Biochemist: The target is a DUF3127 domain-containing protein, with this sequence: MKTLSIEGILIQKNEIENIKNKEGKTWLKQTFLIDIETEYNSRICFQLFGEEKVKLLEGYELGDKIEVFFNISSREYQSRYYHNIDAWKITHTNLNESKDNTQQSEAPQTEDSLPF

The starting design is a 93-residue minibinder: SLLERRIEETLEAMVKLFRTDVPVSPSKEEALKKFFRRAAEEESISVLVDLIHEEFKDDPEVTEEKIERVILNQDVMRPAFADLRELLDKENQ

Structure prediction before any mutation:
């Protein structure tokens, strides 16, 4: 299957939706937005469904430059198409610089992981 | 009545959406319509998931994850459920 991904700046993390049944079983859903920095229509809203997917976003902060891997799908209902954009992997795009031993500047960090 | 017909058409559309991803026998189609109506009356999509889980529990081709994706994750299900809810509210007036 062809892999779809796009790079952008994380600009919004929406509240986690918590859906519970009467027995206490919980389903988690969350959306987030990135800005792909095009002149028009630059914002994309992605959906995360399930606890494992919602956790993908926990390591990222607003302003981070990220690459989002996703699937798209559509369903027709009453002569309109509705679309899902489902994220399944998120990475920092600073990995595009492939220098080992590179001293990192203190400019806005796109790397969240520090060894401690 | 026209209202009853619109409710039935909405239920049929919701079954069609569900059937795109989950095989549904004719006998289960009527059960699904009852579940859609009941969940809309109770204003609870989680009730819908629970009812469908029980109905399909003996079908090895239908996993709990698949039902949950179709009902909870597909964005089309929310406007369909809202339409059904609105029609049922009119029926009760």

Structural biologist: All the structures and binding effects we discuss are inferred by computation, not measured.

Biochemist: What happens with the binder substitutions R69→K and D83→F?

Structural biologist: That variant ranks far worse than the starting design. Binder R69, in helix 4, lies against target F49, close to the like-charged K53. Binder D83, in helix 5, touches target Y77 and hydrogen-bonds to it. Lysine keeps the positive charge, while phenylalanine cannot make that hydrogen bond. The lost bond may matter, but no reliable complex is predicted, so the new contacts are unknown.

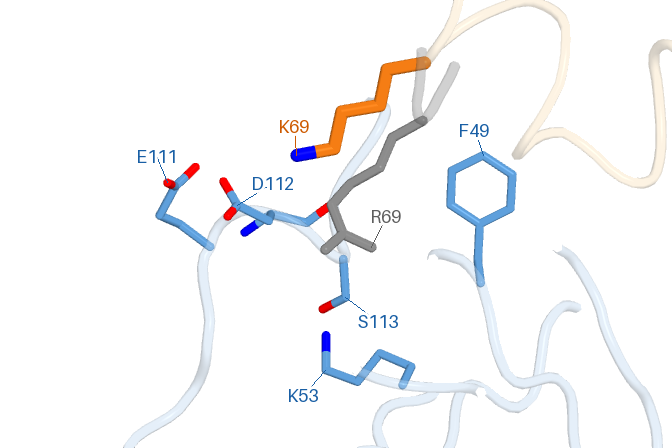
R69→K, with the old side chain in gray, the new one in orange, and target residues including F49 and K53 in blue. The close-ups each come from a single predicted structure, whose polar contacts are dashed; the text counts only contacts that most of the models share.

Biochemist: How about D50→L with V76→I?

Structural biologist: The pair is computed to be strongly unfavorable. Binder D50, in helix 3, hydrogen-bonds to target N21, which a leucine side chain cannot do. Binder V76, in helix 5, nestles against target R75, Y77 and Y82, where isoleucine would need a little more room. Either change could be responsible, and the binder's placement is too uncertain to say more.

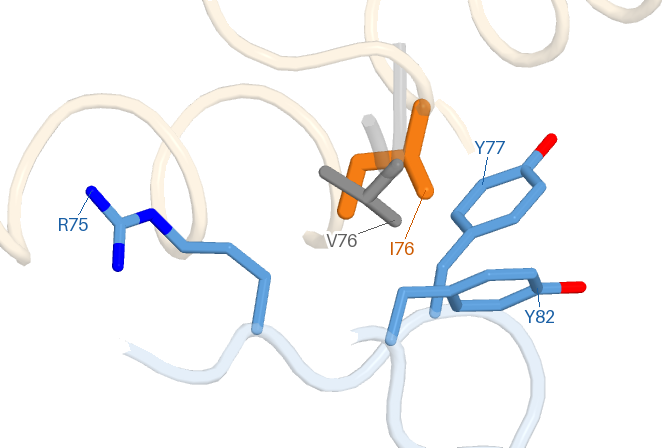
V76→I beside target R75, Y77 and Y82.

Biochemist: And E68→N with V76→Y?

Structural biologist: This is expected to reduce affinity sharply. Binder E68, in helix 4, forms a salt bridge with target K25, hydrogen-bonds to W27 and rests against W27 and F49. Asparagine is shorter and uncharged, so it gives up the salt bridge, while a bulky tyrosine may crowd the site that valine occupies. Both are chemical inferences, since no dependable binding geometry emerges.

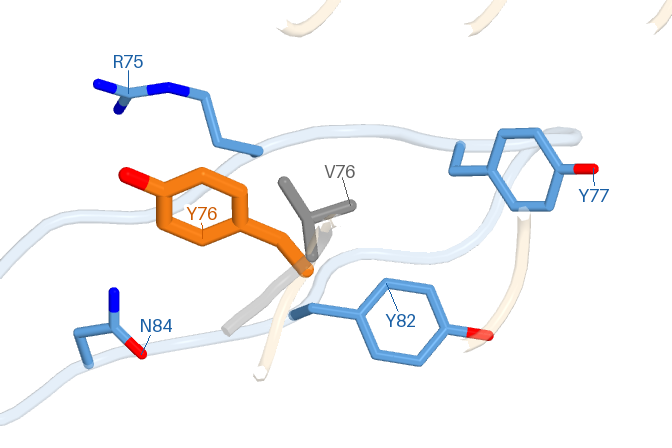
V76→Y with target R75, Y77, Y82 and N84.

Biochemist: What do N73→D and D83→Y do?

Structural biologist: They rank far worse, leaving the binder without a well-defined position. Binder N73, in helix 4, hydrogen-bonds through its backbone to target Q47 and N84, and through its side chain to Q47 and D86. Aspartate would put a negative charge beside target D86, a plausible source of repulsion. Tyrosine also adds a large ring where binder D83 meets target Y77.

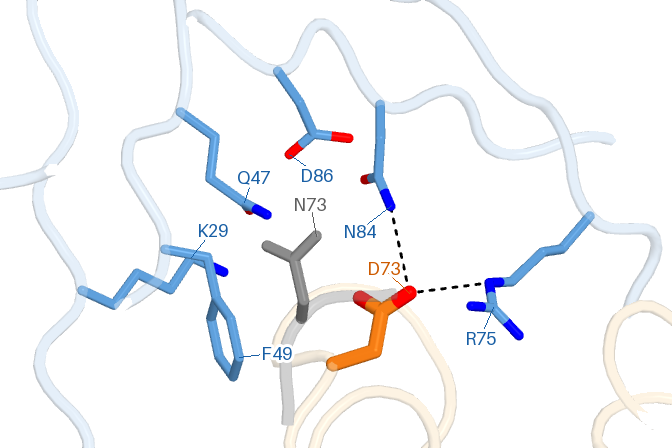
N73→D among target residues including Q47, F49, N84 and D86.

Biochemist: Where do L72→M and R78→K leave things?

Structural biologist: They are computed to be highly unfavorable. Binder L72, in helix 4, sits on a hydrophobic patch formed by target I19, W27 and F49. Binder R78, in helix 5, makes a salt bridge with target E17 but is also near the positive K29. The substitutions preserve hydrophobicity and charge, so side-chain shape may matter, though there is no trustworthy model of the complex to show how.

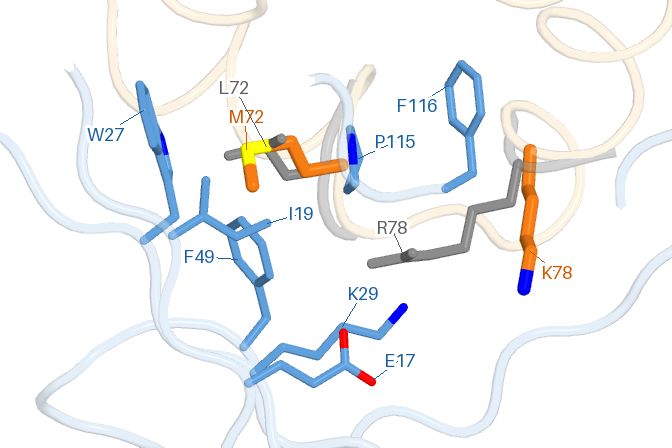
L72→M and R78→K with target residues including E17, I19, W27, K29 and F49.

Biochemist: What about D50→P and E64→L?

Structural biologist: This variant ranks worse. Proline loses the hydrogen bond to target N21 and makes no consistent contact. Binder E64, in helix 4, has a salt bridge with target K25, whereas leucine only grazes that lysine. Elsewhere, binder S46 gains contact with target W27 and binder Q74 hydrogen-bonds to target R75, but these gains apparently do not repay the polar losses.

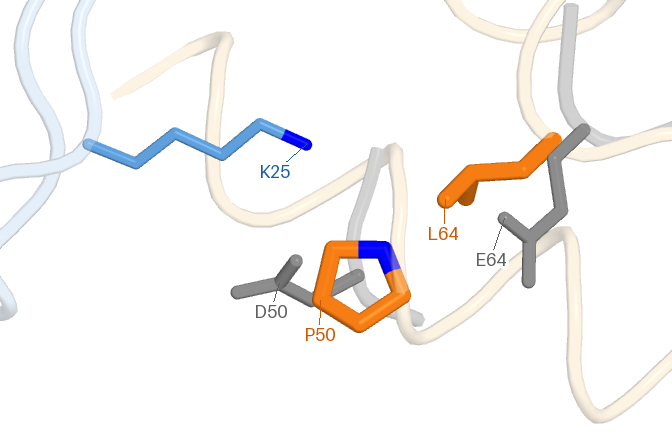
D50→P and E64→L near target K25, with the old binder superimposed on the new pose.

Biochemist: How does D50→A with N73→M fare?

Structural biologist: It is expected to reduce affinity greatly. Alanine removes the group that bonds to target N21. Methionine might preserve the contact that binder N73 makes with target F49, but it cannot reproduce the amide's bonds to Q47 and D86, and it needs more space. The predicted arrangement is too uncertain to tell which change matters.

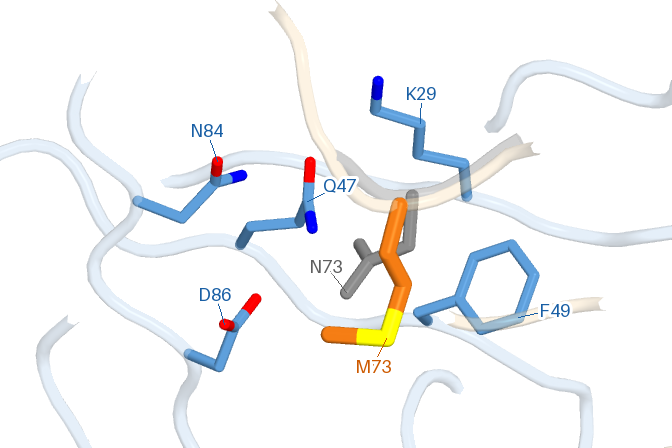
N73→M with target K29, Q47, F49, N84 and D86.

Biochemist: And D75→Q together with D83→Y?

Structural biologist: That combination ranks far worse, with no convincing bound structure. Binder D75, in helix 5, forms a salt bridge with target K29, lies against N84 and bonds to N84 through its own backbone. Glutamine is neutral and longer. However, D83→Y also appears in an earlier unfavorable pair, so this does not establish that position 75 needs a charge.

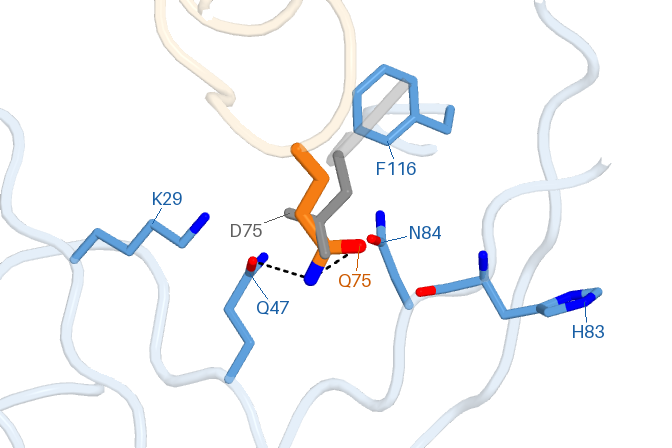
D75→Q near target K29, Q47, H83 and N84.

Biochemist: What is the prediction for D21→Q and R78→Q?

Structural biologist: Together they are computed to be very unfavorable. Binder D21, in helix 1, pairs with the oppositely charged target R75, as binder R78 does with target E17. Two neutral glutamines would forfeit both salt bridges. That could explain why the binder cannot be placed reliably, although the two bridges need not be equally valuable.

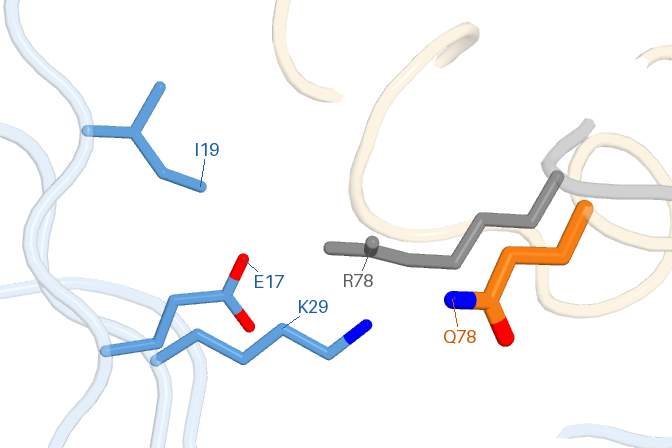
R78→Q beside target E17, I19 and K29.

Biochemist: How do D21→E and H53→Y compare?

Structural biologist: They rank far worse than the starting design. Glutamate keeps the charge facing target R75 but carries it farther from the backbone. Binder H53, in helix 3, only brushes target K25 and W27, and tyrosine would bring a larger ring there. Altered reach or crowding is possible, but without a credible complex the cause remains open.

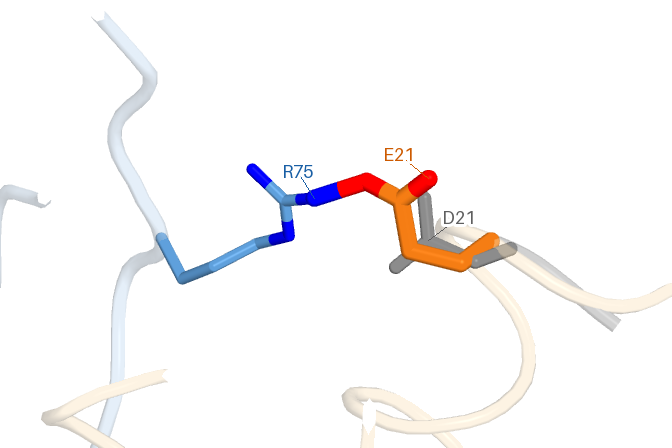
D21→E with target R75.

Biochemist: What about R69→V with V76→I?

Structural biologist: The variant is expected to reduce affinity substantially, so the starting sequence remains the best design so far. Valine removes the positive charge near target K53, but also the long side chain lying on F49. V76→I again belongs to a variant with no settled binding mode, which hints at a tight fit against target R75, Y77 and Y82 without isolating that substitution.

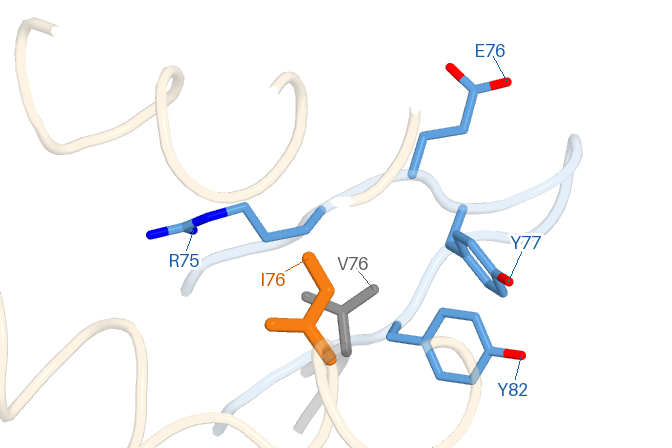
V76→I alongside target R75, E76, Y77 and Y82.

Biochemist: And N73→G with D75→N?

Structural biologist: This pair is computed to be strongly favorable, and it becomes the best design so far. Binder G73 keeps the backbone hydrogen bonds to target Q47 and N84, while shedding the side-chain contacts with Q47, D86 and F49. Binder N75 loses the salt bridge to target K29, gains a hydrogen bond to the backbone of target H83 and retains the contacts with N84.

Biochemist: How would that chemistry suit the target?

Structural biologist: Target H83 and N84 lie in a strand. Asparagine can donate a hydrogen bond as well as accept one, which may suit the backbone there, and glycine's small size and flexibility may ease the binder's approach. The substitutions arrive together, so neither can take the credit alone.

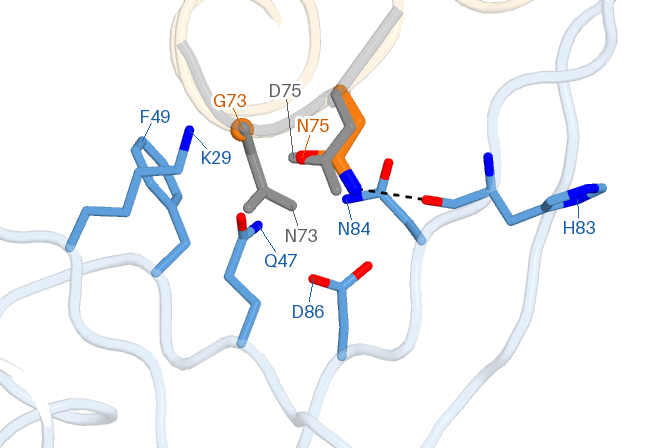
N73→G and D75→N with target K29, Q47, F49, H83, N84 and D86.

Biochemist: On that background, what do S46→A and R78→I do?

Structural biologist: They are expected to enhance affinity, and both are carried forward. Binder S46, in helix 3, hydrogen-bonds to the backbone of target K20; alanine gives up that bond but still rests against N21. Isoleucine at 78 has no persistent target contact, so both the salt bridge to E17 and the positive charge near K29 disappear. Relief of repulsion could help, especially now that binder position 75 is neutral, as could alanine's preference for helices. The contacts alone do not settle it.

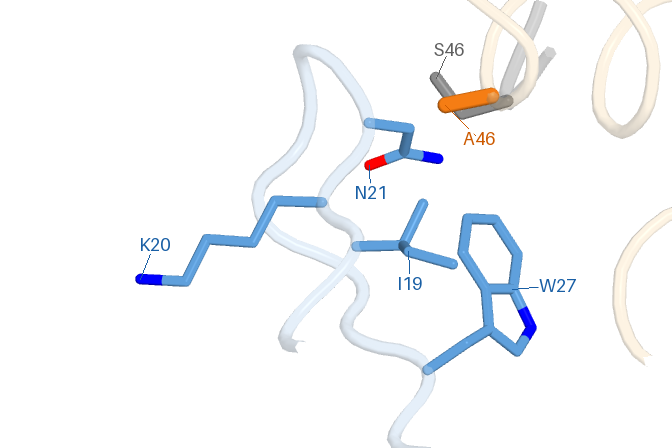
S46→A near target I19, K20, N21 and W27.

Biochemist: How does Q74→P with P79→D turn out?

Structural biologist: It ranks far worse than the best design so far. Binder Q74, in the loop between helices 4 and 5, only skims target R75 and N84, while proline makes fuller contact with R75. Binder P79, in helix 5, lies against target Y82; aspartate does too, but a charged group probably suits that ring less well. Although binder N75 gains a hydrogen bond to target N84, helix 3 loses contacts: binder V49 parts from target W27, and binder D50 from target N21.

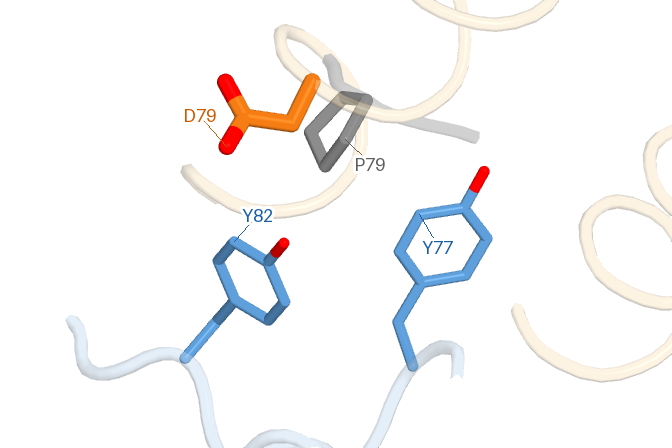
P79→D beside target Y77 and Y82.

Biochemist: What happens with E64→R and D83→N?

Structural biologist: These are computed to be markedly unfavorable. Arginine reverses the charge at binder position 64, losing the salt bridge to target K25 and making only glancing contact with W27. Asparagine still hydrogen-bonds to target Y77 but no longer packs against it. Binder L72 also loses contact with target I19, so the cost may be spread over several sites.

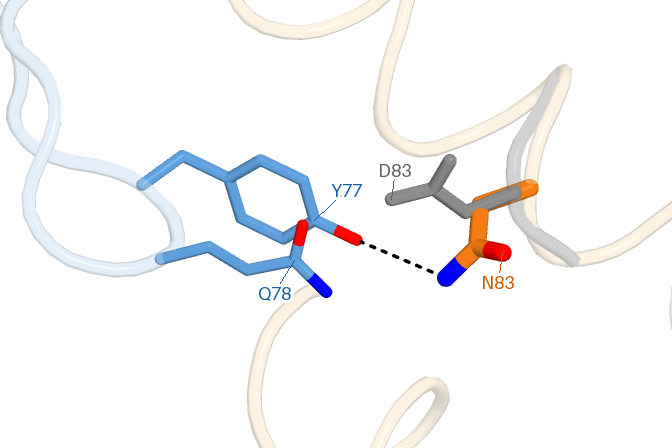
D83→N with target Y77 and Q78.

Biochemist: And D21→V with P79→D?

Structural biologist: That variant is expected to reduce affinity by a large margin. Valine cannot form the salt bridge to target R75 and hardly reaches it, while aspartate again puts a charge against target Y82. Binder T20 and N75 gain hydrogen bonds to target R75 and N84, respectively, but binder L72 loses its contact with target I19. The new bonds apparently do not compensate.

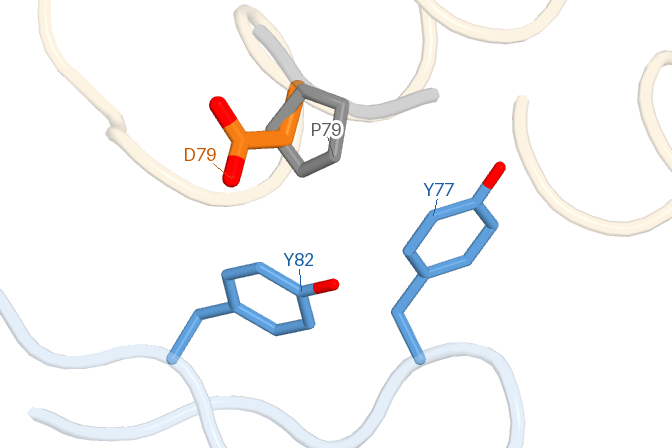
P79→D with target Y77 and Y82.

Biochemist: Which design is best overall?

Structural biologist: The one carrying S46→A, N73→G, D75→N and R78→I. It ranks far better than the start, and its interface is predicted with confidence. Its sequence is: SLLERRIEETLEAMVKLFRTDVPVSPSKEEALKKFFRRAAEEESIAVLVDLIHEEFKDDPEVTEEKIERVILGQNVMIPAFADLRELLDKENQ

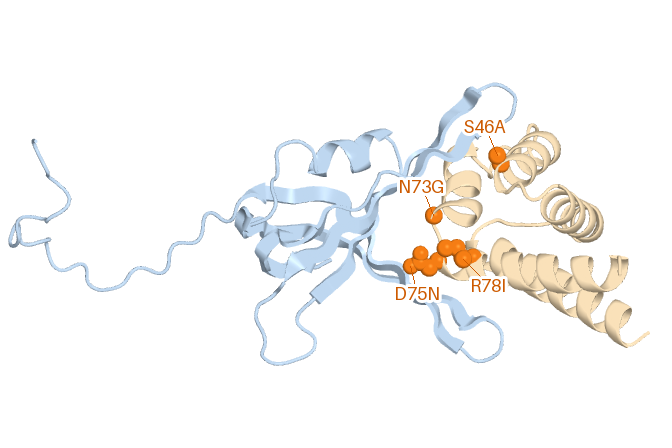
The whole final complex, with the target in pale blue, the binder in pale orange and side chains that differ from the start as orange spheres.

Biochemist: So what does this target want from a binder?

Structural biologist: The predictions favor nonpolar side chains on its aromatic surfaces. Binder L72 covers target I19, W27 and F49, with binder V49 also on W27. Binder A13, L17, V76 and A80 meet target Y77, while binder V76 and P79 meet target Y82. Around these patches, acidic side chains are favored: binder D21 for target R75, binder E64 and E68 for target K25, and binder D50 and D83 for hydrogen bonds to target N21 and Y77.

Near target Q47, H83 and N84, the predictions favor binder G73 together with N75, using hydrogen bonds that involve the backbone. They also favor binder A46 paired with I78, so not every salt bridge is worth keeping. They argue against removing the binder's acids at 21 and 64, enlarging V76, or placing aspartate at 79 or an aromatic ring at 83. Each of those cautions comes from paired substitutions, so the contribution of any single position remains an inference.